Designing a nanobody against a bacterial Schlafen AlbA-2 domain protein

A threonine at the end of a helix, with charged and hydrophobic residues around it, marks this site on a bacterial Schlafen AlbA-2 domain-containing protein. All structures and binding effects here come from computer prediction, not laboratory measurement.

Target sequence: MEEERAQEIYNRIKEEGLKAIDDYILTRSSEELFLDFKKSADDGKGKTLHPNDRNNLAKAISGFGNSEGGVIIWGIDCSRDSDGADVARAKHPIENVARFVSLLQSAVSACTIPPHSKVENFSIAENGKNSGFVATLITKSTSAPHQCVNDYKYYMRAGSSFTPVPHAV

Starting nanobody: QVQLVESGGGLVQPGRSLRLSCAASGYKIRFHRMAWYRQAPGKQRELVASISSFGGTKYADSVKGRFTISRDNGKNTVYLQMNSLKPEDTAVYYCNVGYSEYWGQGTQVTVSS

Backbone model:
């Protein structure tokens, strides 16, 4: 099942930790149907979730939740390469991953209507540091469709992008 | 350390088939895009086929319907089945992971009468 793919990616990240992060960057991995890379708008330095990070979380909950699920990895700088795909180029660590996980978790229920009940967050600290990366698992939702609160749109995962539901459907 | 080892190339007549293999080590191909590129003498390296981590495939127009990319995650290996080979398919074929600078050594495919 496609929802098992998001879980499989998430479980690999939990098991391998920094090695999984390093592998994505070393291979210059692109975003794919079940995988999205984000950096935090303020590197997680704020005491509250930055509005841009909350907006990205809400789009992902809507898009992945309305589709077959997926994983966000926070703390990776992603940019377009010659094939037009966004690729994992560099680490952009979240300053305090424990705090960032708490901020993400607190924001989940307010991101969409109806709320998505099956969003998990996992932190991956850099060796000997509070900084690092966060993985967010968003499963396919039994409560779909989820409307993004910030723009009142419904999103789907299409290829490597979150796309509003088109009128021509 | 990431390593990619191509094999299966050779000299064949037009219309025949070859199957290329790319054995990967140092990472699990399960979680990464894999691709075949080729480079003929004096030309730029071009994408031949790619396969995403979820199995979605893309092909260059010049090879659609003739070539098939596949993966065996258990063997950590990617394949390129090349049918109905033409002289213009003559090139060194390279395996690649993601969009990385990591290339295998290449395997020569020569299609000539």
């Amino acid at each position: 099942m496609e929802e098992e793919r998001a879980q499989e990616i998430y479980n690999r990240i939990k098991e391998e930790g920094l090695k999984a992060i390093d592998d994505y960057i070393l291979t210059r991995s692109s975003e794919e149907l079940f995988l999205d890379f984000k950096k935090s708008a303020d590197d997680g330095k704020g005491k509250t979730l930055h509005p841009n990070d909350r907006n990205n979380l809400a789009k992902a909950i809507s898009g992945f939740g309305n589709s077959e699920g997926g994983v966000i990895i926070w703390g990776i700088d992603c940019s377009r390469d010659s094939d037009g795909a966004d690729v994992a180029r560099a680490k952009h660590p979240i300053e305090n991953v424990a705090r960032f996980v708490s901020l993400l978790q607190s924001a989940v229920s307010a991101c969409t209507i109806p709320p998505h009940s099956k969003v998990e967050n996992f932190s991956i600290a850099e060796n000997g540091k509070n900084s690092g990366f966060v993985a967010t698992l968003i499963t396919k939702s039994t409560s779909a469709p989820h409307q993004c609160v910030n723009d009142y749109k419904y999103y789907m995962r299409a290829g490597s992008s979150f796309t509003p539901v088109p009128h021509a459907v | 350390q990431v390593q990619l080892v191509e094999s299966g190339g050779g000299l064949v007549q037009p219309g025949r088939s070859l199957r290329l293999s790319c054995a990967a080590s140092g990472y699990k191909i399960r979680f990464h895009r894999m691709a075949w590129y080729r480079q003929a003498p004096g030309k730029q390296r071009e994408l031949v086929a790619s396969i995403s981590s979820f199995g979605g495939t893309k092909y260059a127009d010049s090879v659609k319907g003739r070539f098939t990319i596949s993966r065996d995650n258990g063997k950590n290996t990617v394949y390129l089945q090349m049918n109905s080979l033409k002289p213009e398919d003559t090139a060194v074929y390279y395996c690649n992971v993601g969009y990385s600078e990591y290339w295998g050594q290449g395997t020569q495919v020569t299609v000539s009468s």

Numbering is sequential along each chain rather than by an antibody scheme. Initially, the target's Thr27 meets His32 of the binder's first binding loop, CDR1, and Val97, Tyr99 and Ser100 of its third, CDR3. Each mutant is built from, and compared with, the best design so far, and its swaps are kept only where stated.

Is binding gained or reduced with R30K, R33T and Y102N?

Prediction: Greatly reduced. Beforehand, binder Arg30 forms a salt bridge with target Glu8, binder Arg33 grazes target Glu32 and Asp83, and binder Tyr102 rests on target Leu26. The mutant cannot be placed reliably, so its contacts are unknown and no single swap takes the blame.

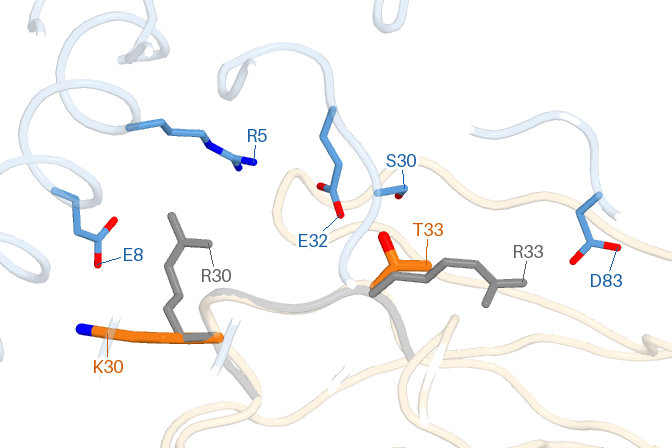
R30K and R33T are overlaid on the earlier pose near target Arg5, Glu8, Glu32 and Asp83, with old side chains gray, new ones orange and target residues blue. In every panel, a dashed line is a polar contact in that particular model; the text follows the consensus of the predictions, so the two can differ.

I only have budget for mutants that improve binding. Does G26S with R33H and G98A qualify?

Prediction: It doesn't; binding falls sharply, with no dependable pose. Binder Gly26 originally makes a backbone hydrogen bond to target Lys19, and binder Gly98 skims target Thr27 and Arg28. Replacing glycines may restrict these loops, though R33H could also be responsible.

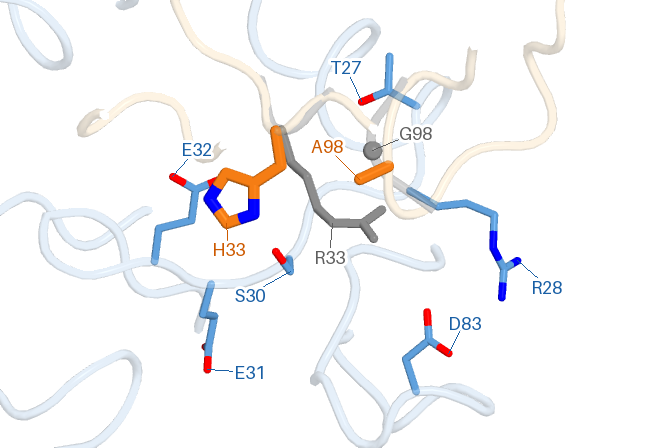
R33H and G98A are overlaid on the earlier pose beside target Thr27, Arg28, Glu32 and Asp83.

Does the mutant with R30K and R33H lose affinity?

Prediction: Yes, much affinity is lost, and its placement is uncertain. Lysine keeps the charge but may not reproduce arginine's broad grip on target Glu8. Histidine at 33 is mostly neutral, which may weaken attraction to target Glu32 and Asp83.

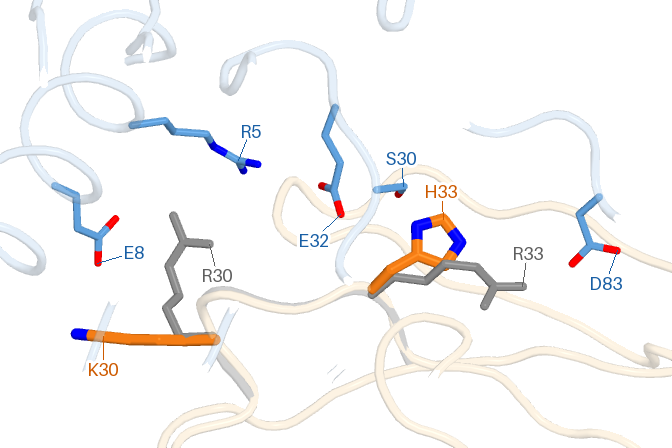
R30K and R33H are overlaid on the earlier pose near target Glu8, Glu32 and Asp83.

Do F31W, R33N and Y99K improve recognition of the target?

Prediction: No, recognition worsens greatly, and no trustworthy pose emerges. Binder Phe31 originally lies against target Glu8, Ile9 and Arg12, while binder Tyr99 covers target Ser30, Asp83, Ala85 and Val87. Enlarging one ring and removing the other may disturb both patches, with R33N's share unknown.

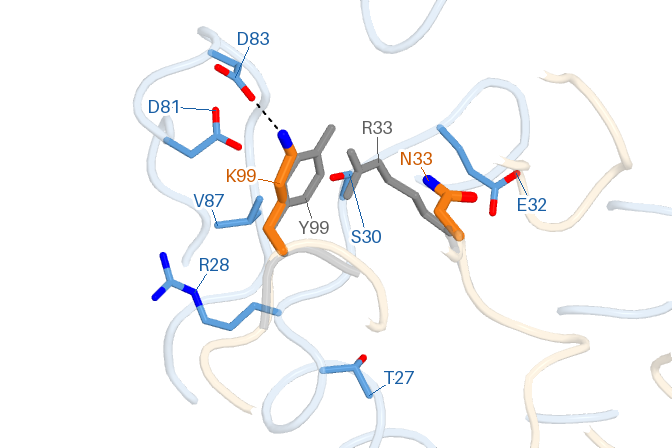
Y99K and R33N appear with target Thr27, Glu32, Asp83 and Val87.

Is binding gained or reduced with G26F and S100F?

Prediction: Reduced by a wide margin. Both original residues hydrogen-bond through their backbones, binder Gly26 to target Lys19 and binder Ser100 to target Thr27. Bulky rings may not fit where the chains approach so closely, but there is no reliable pose to check.

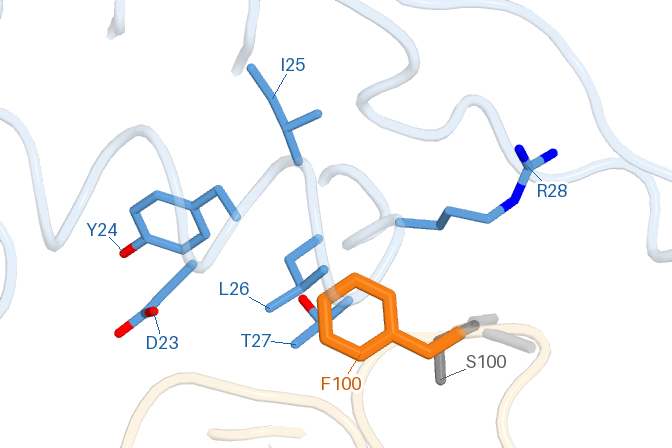
S100F is overlaid on the earlier pose beside target Leu26, Thr27 and Arg28.

On a budget reserved for better binders, does S100R qualify?

Prediction: It doesn't; binding drops steeply, and the new contacts are unresolved. Binder Ser100 nestles against target Thr27, bonded backbone to backbone. Arginine may be too large here, as phenylalanine may be, and target Arg28 could repel it.

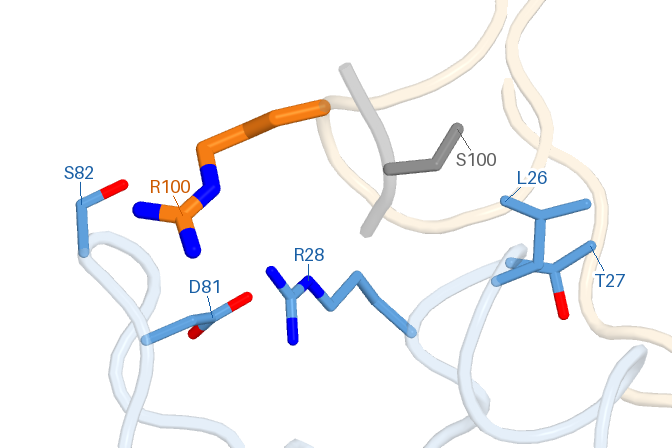
S100R appears with target Leu26, Thr27, Arg28 and Asp81.

Does the G98I mutant lose affinity?

Prediction: Yes, a great deal, and it finds no convincing pose. Binder Gly98 only brushes target Thr27 and Arg28, so lost contact explains little. Branched isoleucine probably crowds or reshapes CDR3 beside its backbone hydrogen bonds.

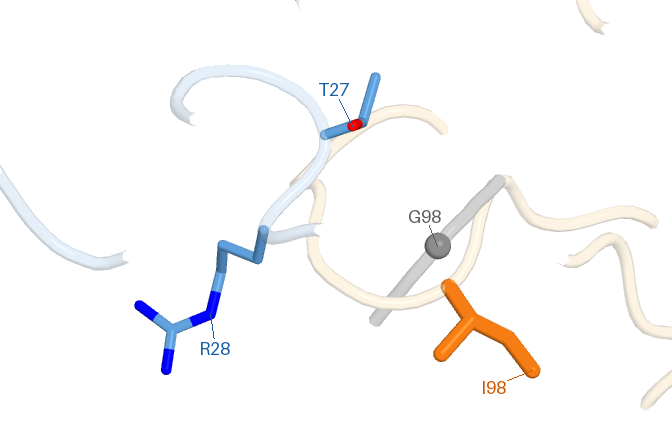
G98I is overlaid on the earlier pose beside target Thr27 and Arg28.

Does H32R confer improved recognition?

Prediction: No, recognition is far worse, with no settled placement. Binder His32 sits against target Asp23, Tyr24 and Thr27 and hydrogen-bonds to Thr27 and Ser29. A flexible, charged chain may fill this space less well than a ring, especially near target Arg12.

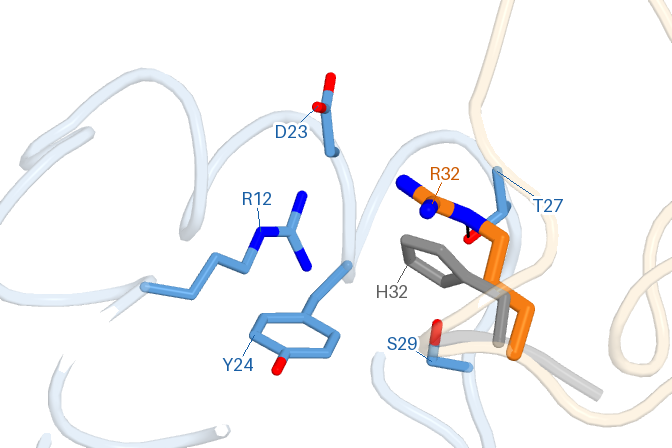
H32R appears among target Arg12, Asp23, Tyr24, Thr27 and Ser29.

Is binding gained or reduced with K28R and Y102R?

Prediction: Gained, and both swaps are kept. In CDR1, Lys28 pairs with target Glu16, whereas arginine's wider charged group also reaches Glu15. In CDR3, Arg102 touches target Leu26 less than tyrosine does, but neighboring binder Glu101 gains a salt bridge with target Arg28. Binder Phe54 gives up its backbone hydrogen bond to target Arg5 and its packing against Glu32. Better charge pairing plausibly outweighs these losses, though neither swap is tested alone.

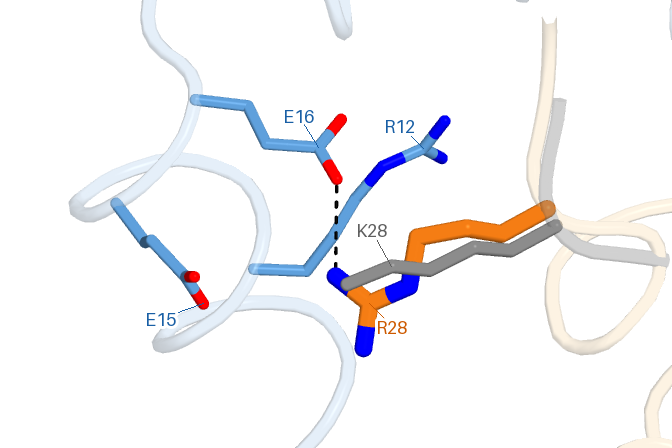
K28R appears with target Arg12, Glu15 and Glu16.

If only improved binding earns a place, does R30Y with F31Y and F54Y qualify?

Prediction: It doesn't; binding goes far down. Binder Tyr30 hydrogen-bonds to target Arg5 and Glu8 but forfeits the Glu8 salt bridge. Binder Tyr31 keeps target Arg12 while losing Glu8 and Ile9, perhaps because its hydroxyl suits that greasy spot poorly. The CDR2 ring at 54 shifts from target Arg5 and Ile9 to Glu32 and Leu33, retaining Phe34.

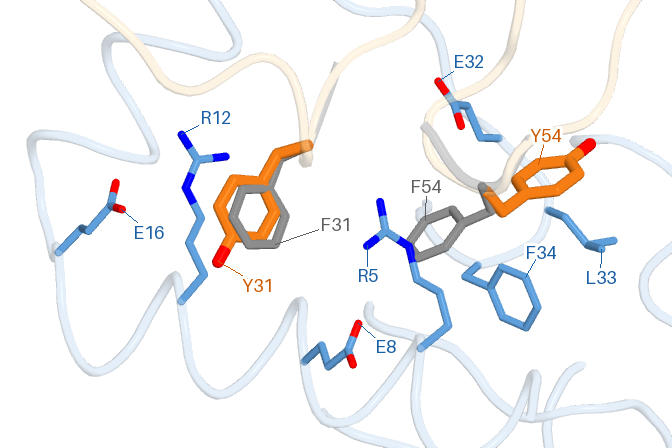
F31Y and F54Y appear with target Arg5, Glu8, Arg12, Glu32, Leu33 and Phe34.

Does the G55S mutant lose affinity?

Prediction: No, it gains affinity and becomes the best design so far. Neither glycine nor serine at this CDR2 position touches the target consistently, so contacts do not explain the gain. Serine might steady the loop.

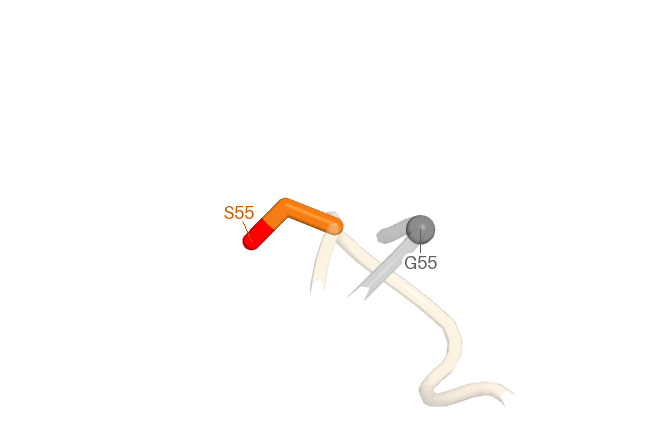
G55S is shown with no target residue near enough to draw.

Do G98A, Y99Q and R102L improve recognition?

Prediction: No, recognition deteriorates badly, and the pose is uncertain. Binder Gly98 and Arg102 make only glancing contacts beforehand, while binder Tyr99 leans on target Ser30, Ala85 and Val87. Losing that ring or the adjacent glycine's flexibility may unseat CDR3.

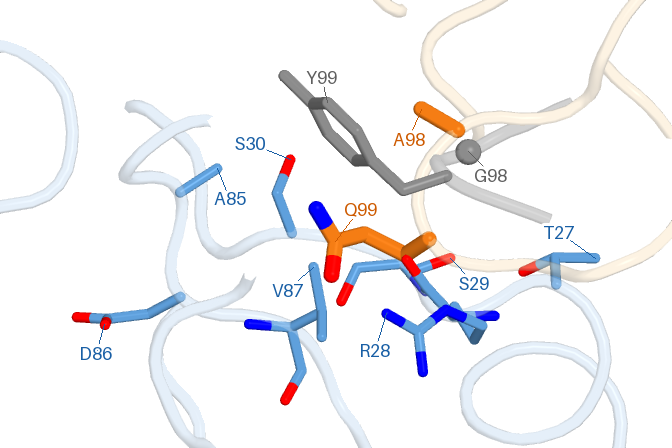
Y99Q and G98A are overlaid on the earlier pose near target Thr27, Arg28, Ala85 and Val87.

Is binding gained or reduced with F31Q, S53R and R102Y?

Prediction: Heavily reduced, without a credible pose. The swaps remove the binder's ring on target Ile9 and the CDR2 serine that hydrogen-bonds to target Glu32. These seem likelier causes than restoring binder Tyr102, which the starting design accommodates.

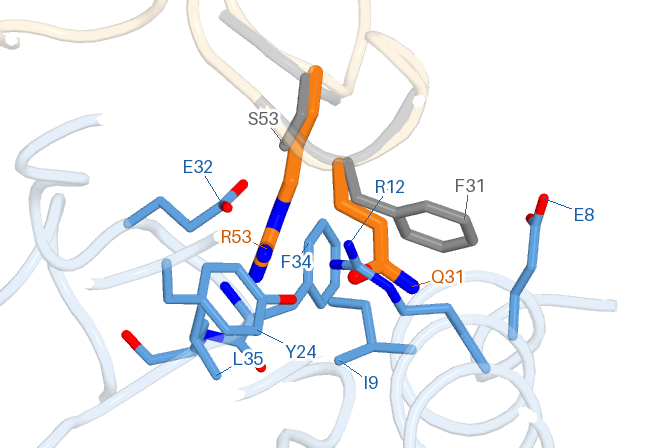
F31Q and S53R are overlaid on the earlier pose near target Glu8, Ile9, Arg12 and Glu32.

With budget only for improved binding, does Y27I with H32Y and Y99R qualify?

Prediction: It qualifies; binding rises greatly, and all three swaps are kept. Binder Ile27 settles against target Asp23, which tyrosine only grazes. Binder Tyr32 retains histidine's packing, adds target Arg12, and hydrogen-bonds to it instead of Thr27 and Ser29. Binder Arg99 trades ring packing for a salt bridge with target Asp83, keeping its backbone bond to target Thr27 but not Arg28. Elsewhere, binder Ser100 loses its backbone bond to target Thr27, and binder Arg30 gains one to target Arg5. The credit belongs to the set.

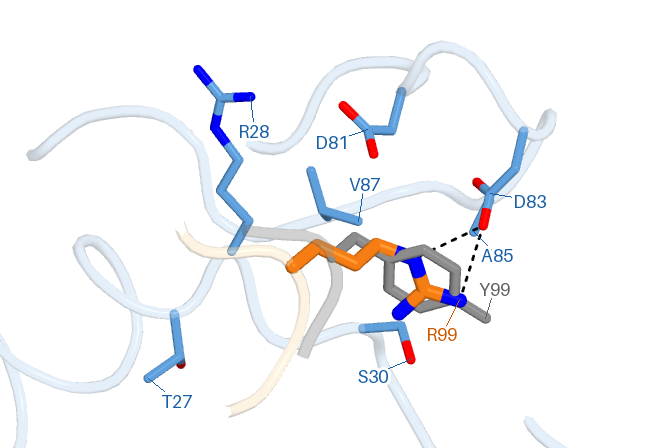
Y99R appears with target Thr27, Arg28, Asp81, Asp83 and Val87.

Does the mutant with R30E and F31Q lose affinity?

Prediction: Yes, the loss is large. Reversing the charge at binder position 30 replaces the salt bridge to target Glu8 with one to Arg12. Binder Gln31 also contacts target Arg12 but no longer Glu8 or Ile9. The new pairing apparently cannot compensate.

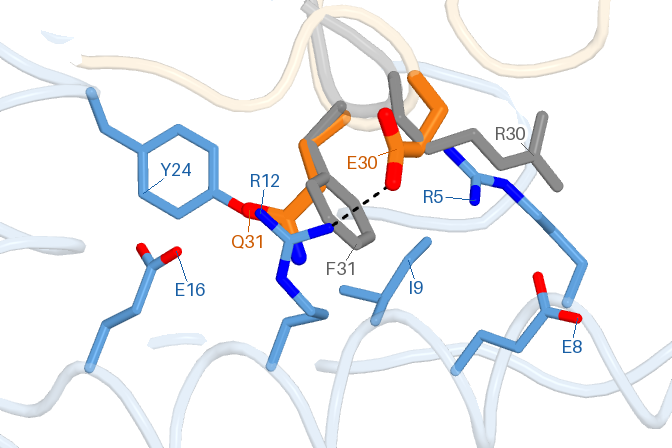
R30E and F31Q appear with target Arg5, Glu8, Ile9 and Arg12.

Does F31G confer improved recognition?

Prediction: No, recognition is much poorer. Glycine abandons the packing on target Glu8, Ile9 and Arg12, merely brushing Arg5 and Arg12. Binder Arg28 gains a backbone bond to target Arg12, but binder Arg30 and Tyr32 lose their hydrogen bonds to target Arg5 and Arg12, respectively. This lone swap suggests that the ring also positions its neighbors.

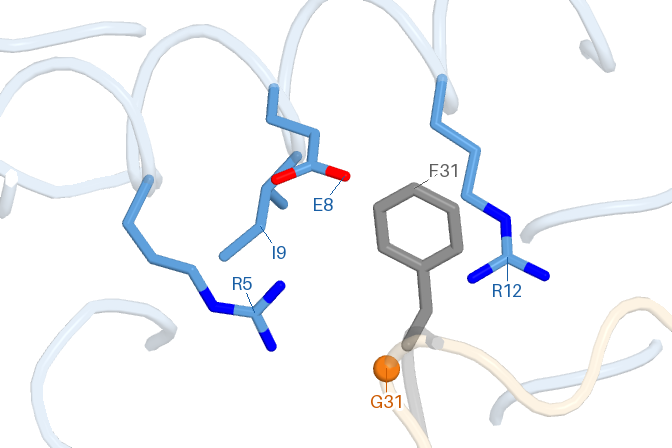
F31G appears with target Arg5, Glu8, Ile9 and Arg12.

Is binding gained or reduced with F54H and R99L?

Prediction: Sharply reduced. Binder position 54 makes only faint contact either way. Binder Leu99 keeps the backbone bond to target Thr27 and adds one to Arg28, but cannot form a salt bridge with Asp83. That loss is the likelier cause, although F54H may contribute.

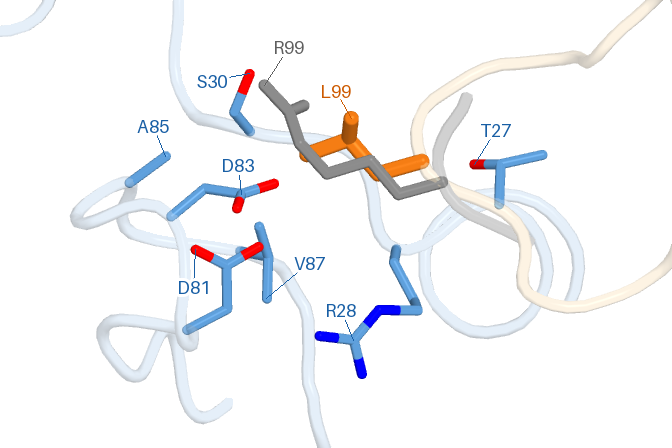
R99L appears with target Thr27, Arg28 and Asp83.

The best design overall carries Y27I, K28R, H32Y, G55S, Y99R and Y102R. Its interface is modelled with confidence, and its predicted binding is far better than the start's.

Final nanobody: QVQLVESGGGLVQPGRSLRLSCAASGIRIRFYRMAWYRQAPGKQRELVASISSFSGTKYADSVKGRFTISRDNGKNTVYLQMNSLKPEDTAVYYCNVGRSERWGQGTQVTVSS

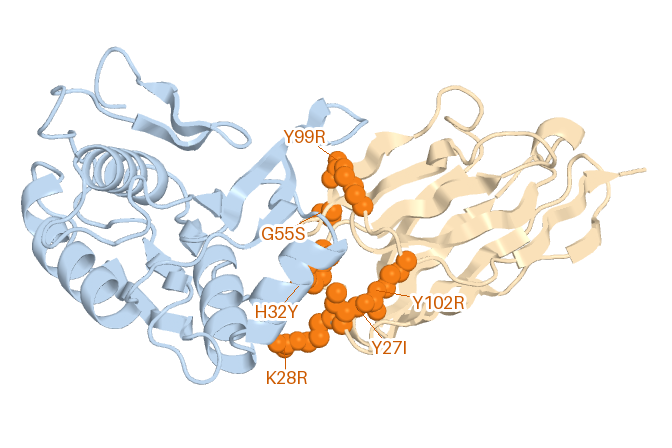
The whole final complex shows the target in pale blue and the binder in pale orange, with side chains changed from the start as orange spheres.

The predictions favor a CDR1 that combines rings with positive charges: Phe31 against target Glu8, Ile9 and Arg12, Tyr32 against target Arg12, Asp23, Tyr24 and Thr27, and arginines at 28 and 30 facing the target's helical glutamates. Binder Ile27 adds packing on target Asp23. In CDR3, they favor small residues at 98 and 100 beside target Thr27, with binder Arg99 reaching target Asp83, binder Glu101 pairing with target Arg28, and binder Arg102 lying on target Leu26. In CDR2, they favor serine at 53 for target Glu32 and at 55 for reasons unexplained.

Many of these preferences rest on combined swaps. The clearest things to avoid, each predicted to be costly on its own, are stripping the ring from binder position 31, putting arginine at 32 or 100, and forcing a bulky branched side chain into 98.